Reshaping a Minibinder for an HTH Domain Protein

The surface this binder covers is a mostly helical patch of an HTH cro/C1-type domain-containing protein, where aromatic rings and acidic side chains surround a cysteine and a glycine.

Target: MTIQQILREKGLSRYQLSKRSGIPWATLADICSGKTALTRCSAGTLGKLSAALDIPMEELLTMTVEQRLAPDGKPKDRSYLEKDLPASLQKALDEYIQGEKDHVSYMDCLWGELYGAINSNQWSNAITLEQADYLRAKYL

Starting binder, with 65 residues in three helices: SLRQELRMVEEHFDDIVKDPEAMRRVRRKLEDGVPLSEEDEAMRRALTNLRNQIIELERRIAAAQ

The predicted pose of the binder on its target:
Amino acid sequence: MTIQQILREKGLSRYQLSKRSGIPWATLADICSGKTALTRCSAGTLGKLSAALDIPMEELLTMTVEQRLAPDGKPKDRSYLEKDLPASLQKALDEYIQGEKDHVSYMDCLWGELYGAINSNQWSNAITLEQADYLRAKYL
Amino acid sequence: SLRQELRMVEEHFDDIVKDPEAMRRVRRKLEDGVPLSEEDEAMRRALTNLRNQIIELERRIAAAQ
């Protein structure tokens, strides 16, 4: 679970979190983007986040470790975005991954099948925009 | 805009791939070493061209941010 997921679940914007917590907007922007690790934040900032989000500080720290960005600015652990995919999308993804492992000559076809499955499931609301963007960025 | 160009190319790509049986037929021919028909070849070239455009547009958009 990420800070962004919690804000969506609670119906809070990042601006509203800033007002509720007393944490400056720029600081929250850096935290949400991964520019500033929560482990580098003061205990006061962590306490304000914990109180504003109604989440135990221990759970908050565990969550943010899993959401730290890679050196390229992408989240390091994004596997939650691949969980519970629609069956048709999962099949296209599995075939693409297997084709890469086997170095098959028809990867362009597997690419097209996966790309079409991502788009179709996004447009039908079977997956979220975040899931679709993640899958396209990771595999395509 | 680059995003508008990307959307147009994505829509064209999606129009072609919405027939998944054609895609599977071409894949299986390639896997089995069976010659592609002229229609299969044209579809494959169109998809490859559109894929290259998508990748380049996404790269340019990322670079502009």

All structures and binding effects here are computed predictions, not laboratory measurements. Each step makes one or more swaps in the baseline, the best binder so far.

Q: Binder Asp14, in helix 1, hydrogen-bonds to target Asn119. What does D14F do?

A: Predicted affinity rises, and this becomes the baseline. The ring rests against Asn119 without the hydrogen bond, suggesting that nonpolar contact can outweigh a polar link here.

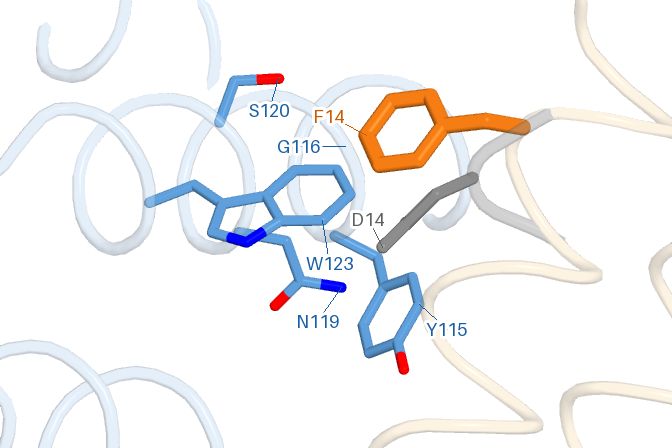
D14F, with the old side chain gray, the new one orange, and target residues including Asn119 and Trp123 blue. The close-ups each come from a single predicted structure, whose polar contacts are dashed; the discussion ignores those that don't recur across predictions.

Q: In binder helix 3, Arg51 lies against target Trp111, while Thr48, Asn52 and Glu58 have no lasting target contacts. What about T48I, R51K, N52D and E58R together?

A: The set is predicted to be beneficial and is kept. Ile48 meets target Asp108, Lys51 touches target Asp108 and Trp111, and Arg58 hydrogen-bonds to the backbone of target Arg136 despite their like charges. Asp52 stays free. Broader contact may explain the gain, but the pose shifts and no swap can be credited alone.

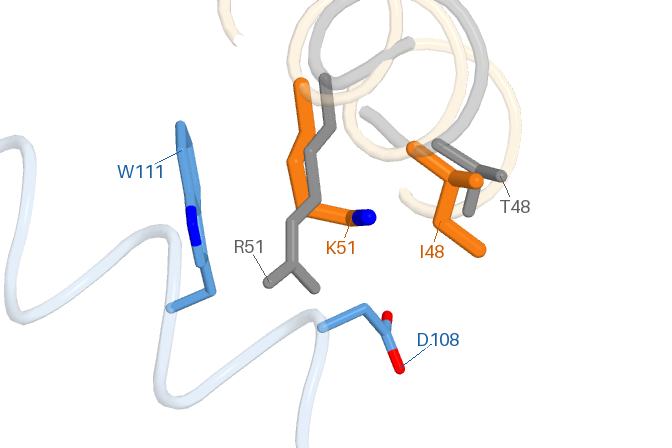
R51K and T48I beside target Asp108 and Trp111.

Q: Binder Glu10 leans on target Tyr115 and hydrogen-bonds to it. How does E10K fare?

A: Predicted affinity falls, so Glu10 stays. A backbone hydrogen bond links the lysine to Tyr115, but the binder shifts and its Phe14 leaves target Gly116 and Trp123, which may be the cost.

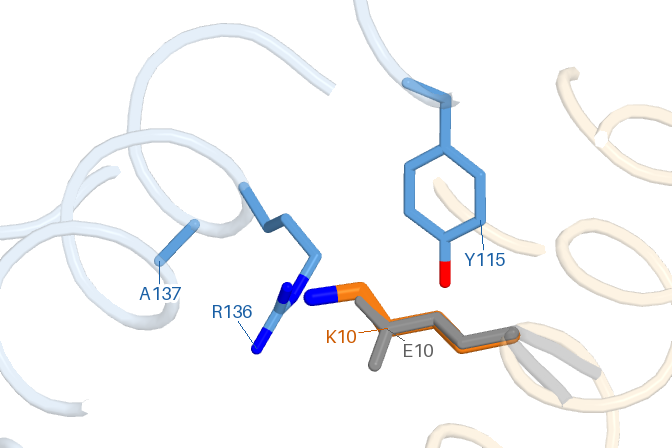
E10K near target Tyr115, Arg136 and Ala137.

Q: Binder Arg44 forms a salt bridge with target Asp108 and a hydrogen bond to the backbone of target Ser105. What follows from R44D?

A: It is expected to hurt and is dropped. Both links vanish, and the aspartate probably repels Asp108.

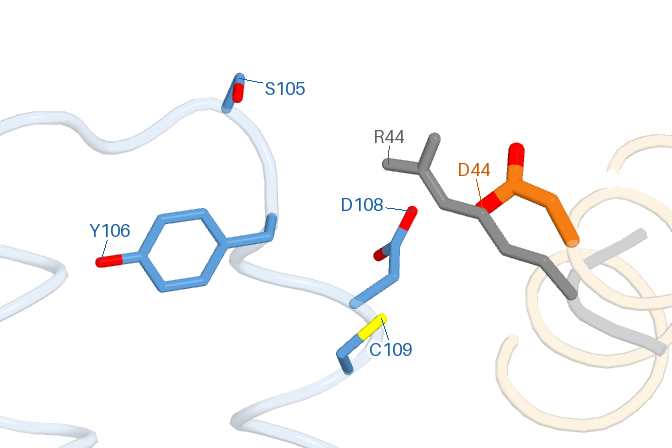
R44D near target Ser105 and Asp108.

Q: In binder helix 2, Met23 touches target Gly112 and Glu113, while Arg27 pairs with target Glu95 and Glu113 and lies along Tyr106, Cys109 and Leu110. The binder's terminal Gln65 is free. What do M23R, R27N and Q65I bring?

A: Predicted affinity is far lower, and the baseline stands. Arg23 takes up a salt bridge to target Glu113, but Asn27 reaches only target Tyr106. Losing the long arginine is a plausible cause, though it is not isolated.

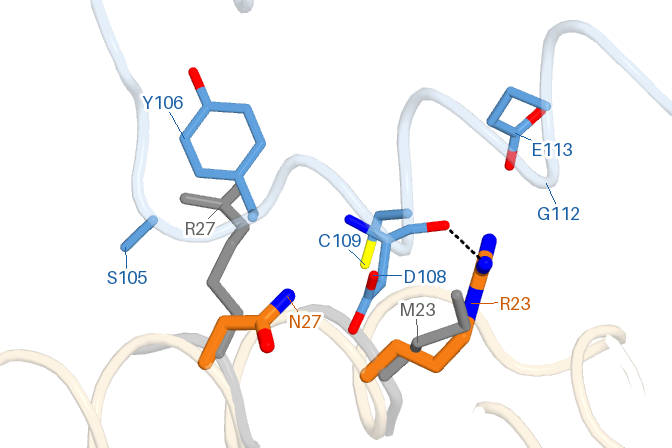
R27N and M23R near target Tyr106, Cys109 and Glu113.

Q: Binder Arg3, early in helix 1, has no regular partner on the target. Does R3V matter?

A: It is predicted to be neutral and is not adopted. Valine finds no partner either.

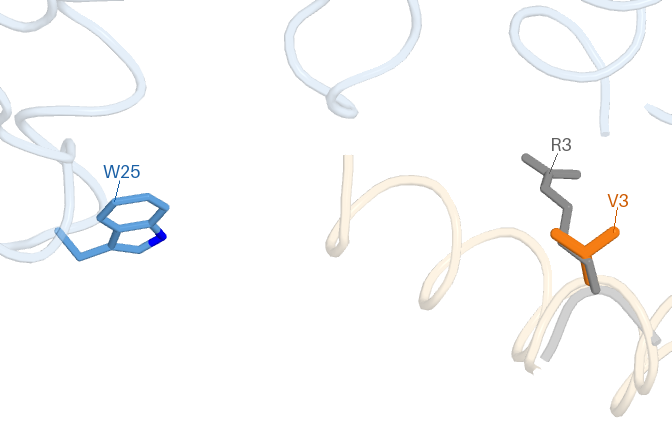
R3V with target Trp25.

Q: Binder Phe14 touches target Gly116, Asn119 and Trp123. Binder Arg24 sits near target Lys91, Arg27 holds its salt bridges, and Glu31 hydrogen-bonds to target Tyr106. What happens with F14Y, R24E, R27P and E31F?

A: This is expected to be a far weaker binder and is discarded. It cannot be placed reliably on the target. Proline may disrupt helix 2 besides removing the bridges, but the other swaps could contribute.

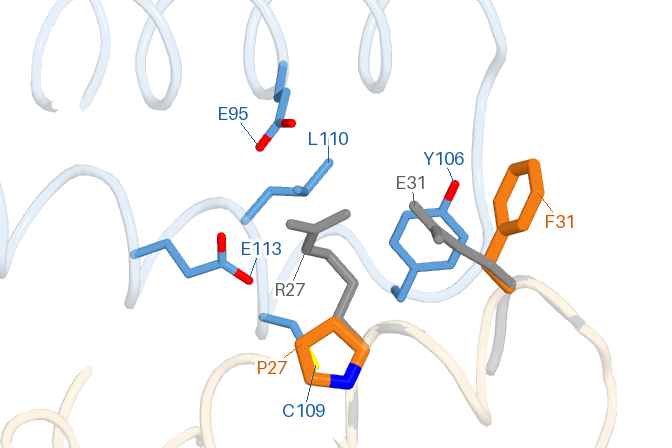
R27P and E31F laid onto the earlier pose, near target Glu95, Tyr106 and Glu113.

Q: Binder Phe13 covers target Trp111 and Gly112, Arg44 and Lys51 meet target Asp108, and Arg58 meets target Arg136. What of F13Y, R44L, K51R and R58V?

A: Predicted affinity falls sharply, so none is kept. No dependable pose emerges, perhaps because several contact points change at once.

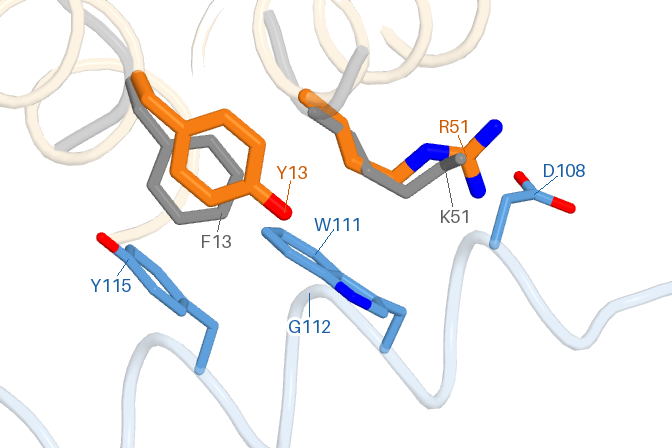
F13Y and K51R laid onto the earlier pose, near target Asp108, Trp111 and Tyr115.

Q: Binder Pro20, in helix 2, makes no lasting target contact. What does P20R do?

A: It is expected to help and joins the baseline. The arginine has no steady partner either, so direct contact does not explain the gain. Removing proline may let the helices settle differently, as binder Phe13 now reaches target Tyr115 and binder Val17 reaches target Gly112.

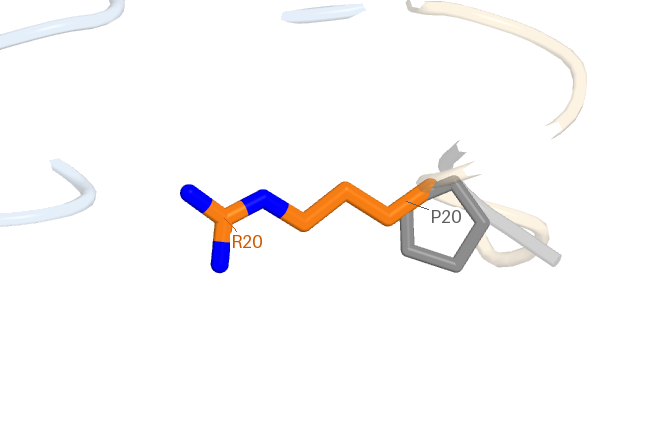
P20R, with no target residue close enough to draw.

Q: Binder Val17 now rests on target Gly112, Arg27 retains its bridges, and Arg58 only grazes the target. How do V17N, R27F and R58M turn out?

A: They are predicted to be deleterious and are set aside. Asn17 hydrogen-bonds to the backbone of target Cys109, Phe27 covers target Ser105, Tyr106 and Cys109, and Met58 meets target Tyr115. These contacts may not repay the lost salt bridges.

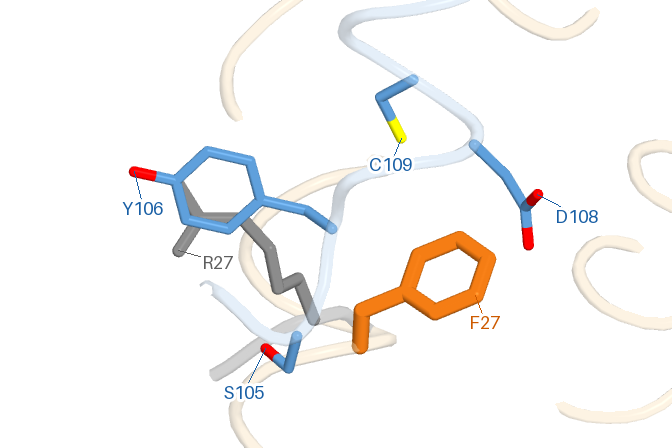
R27F near target Ser105, Tyr106 and Cys109.

Q: Binder Phe13 touches target Trp111, Gly112 and Tyr115. Binder Val17 sits on target Gly112, and Arg44 still pairs with target Asp108. What comes of F13L, V17I and R44Y?

A: Predicted affinity is higher, giving a new baseline. In a shifted pose, Leu13 keeps target Tyr115, Ile17 keeps target Gly112, and Tyr44 hydrogen-bonds to target Asp108 while covering Cys109 beside it. Binder Phe14 loses contacts. Tyrosine may suit this partly polar, partly greasy spot, though the gain belongs to the set.

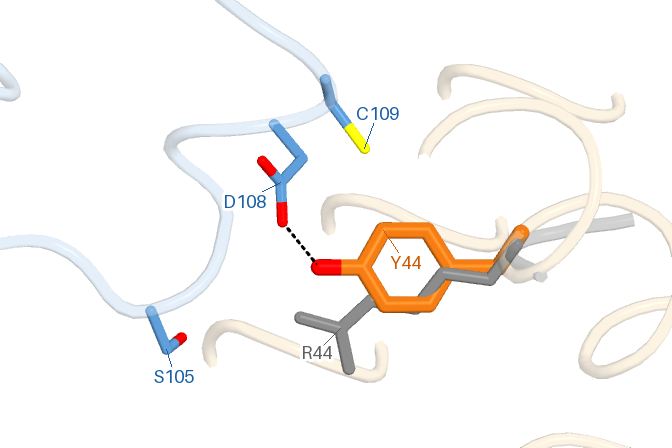
R44Y near target Ser105, Asp108 and Cys109.

Q: Binder Ile17 and Ile48 lie on target Gly112 and Asp108 respectively, and binder Val26 brushes target Cys109. What about I17N, V26D and I48N?

A: The variant is expected to be a much weaker binder and is dropped. It docks differently, with Asp26 against target Tyr15 and both asparagines largely disengaged. The original placement probably depends on some of these nonpolar side chains.

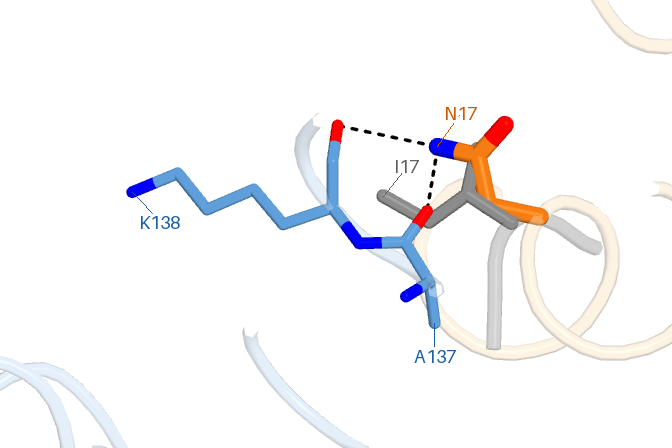
I17N in the new pose, near target Ala137 and Lys138.

Q: In the current baseline, binder Arg20 forms a salt bridge with target Glu113. What does R20E do?

A: Predicted affinity is about the same, and Arg20 stays. The bridge disappears, so it apparently adds little.

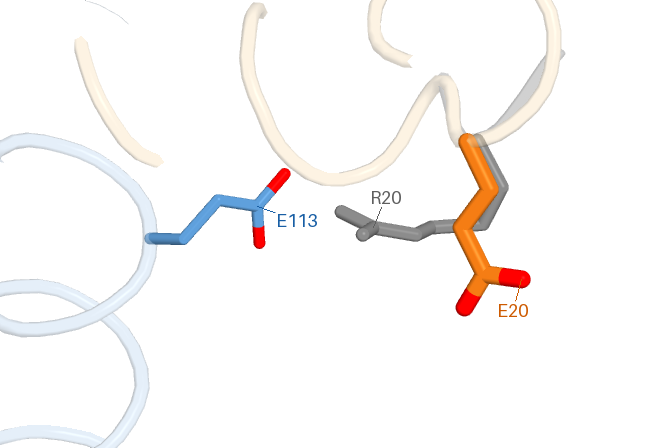
R20E with target Glu113.

Q: Binder Val26 sits at the fringe of target Cys109. How does V26Y compare?

A: It is predicted to be neutral, leaving the baseline unchanged. The larger ring still only skims Cys109.

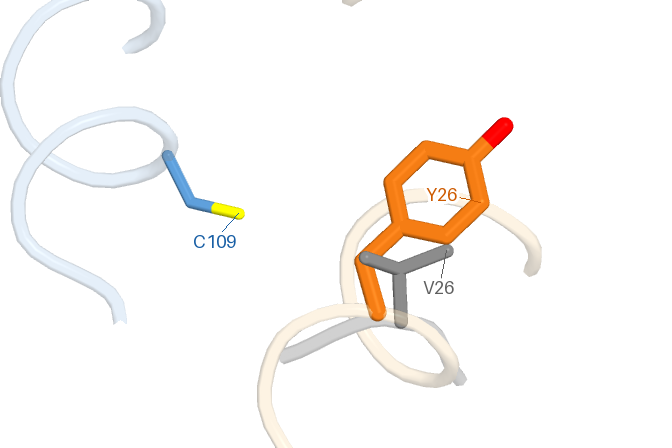
V26Y with target Cys109.

Q: Binder Leu47, in helix 3, presses against target Cys109. What is the effect of L47E?

A: It is predicted to be strongly deleterious and is rejected. No reliable pose remains. Burying a negative charge near target Asp108 is probably costly.

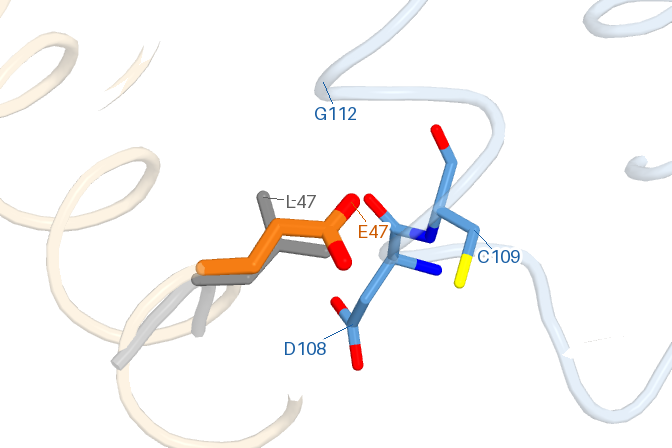
L47E laid onto the earlier pose, near target Asp108, Cys109 and Gly112.

Q: And L47H, at the same contact with target Cys109?

A: Predicted affinity is again far lower, so Leu47 stays. Histidine only grazes target Asp108, Cys109 and Gly112. Together, the two swaps suggest a need for snug nonpolar contact, beyond simply avoiding a negative charge.

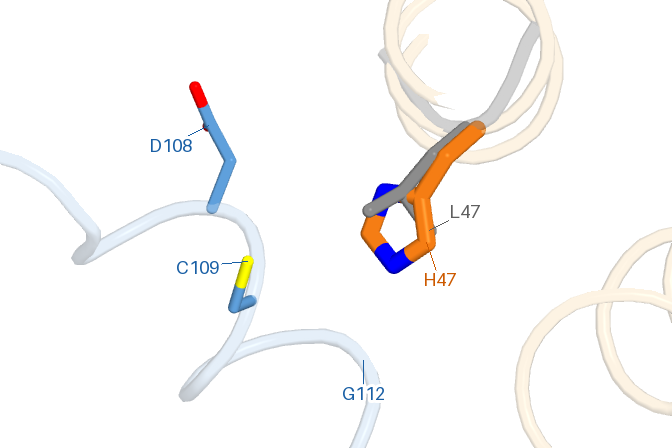
L47H near target Asp108, Cys109 and Gly112.

Q: Binder Arg20 still pairs with target Glu113. What does R20N change?

A: Predicted affinity holds level, and the swap is not kept. Asparagine makes no lasting contact. Since positive, negative and uncharged residues fare alike here, the earlier gain likely came from removing proline.

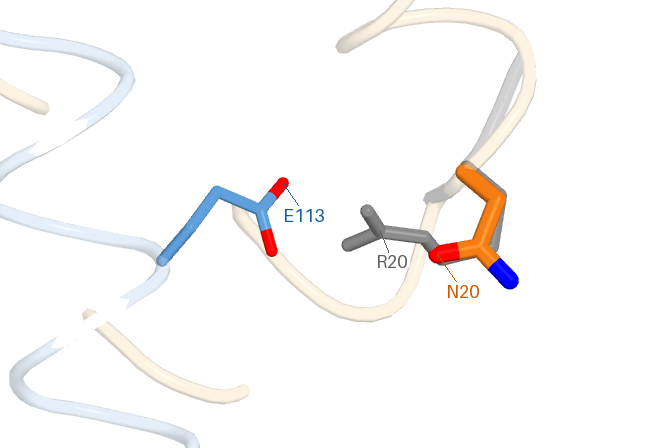
R20N with target Glu113.

The best design carries F13L, D14F, V17I, P20R, R44Y, T48I, R51K, N52D and E58R. Its interface is modelled with confidence, and it is expected to be a far stronger binder than the start.

Final binder: SLRQELRMVEEHLFDIIKDREAMRRVRRKLEDGVPLSEEDEAMYRALINLKDQIIELRRRIAAAQ

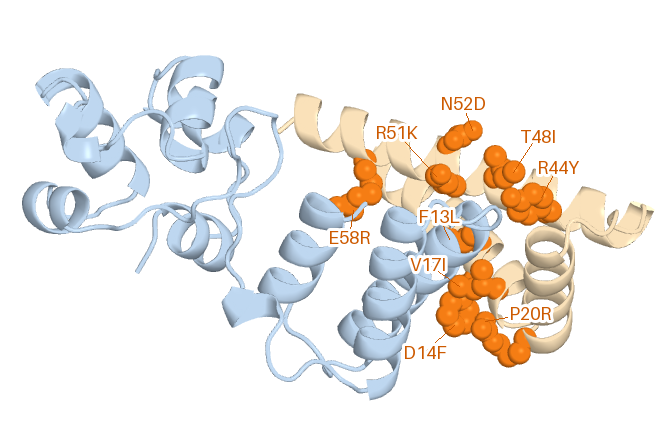
The final complex, with the target pale blue, the binder pale orange and the changed side chains as orange spheres.

For this target, the predictions favor a nonpolar center. The clearest case is binder Leu47 on target Cys109. With less direct support, binder Leu13, Ile17, Ile54 and Ile55 cover target Trp111, Gly112 and Tyr115. Phenylalanine is favored over aspartate at binder position 14, although its contacts fade in the final pose.

Around that center, they favor matched polar partners: binder Glu10 for target Tyr115 and Asn119, binder Tyr44 and Lys51 for target Asp108, and probably binder Arg27, only ever changed in groups, for target Glu95 and Tyr106. Binder positions 3, 20 and 26 tolerate the single swaps tried. The predictions argue against polar residues at binder position 47, aspartate at 44, lysine at 10 and, more tentatively, proline in helix 2 or making several nonpolar contacts polar at once.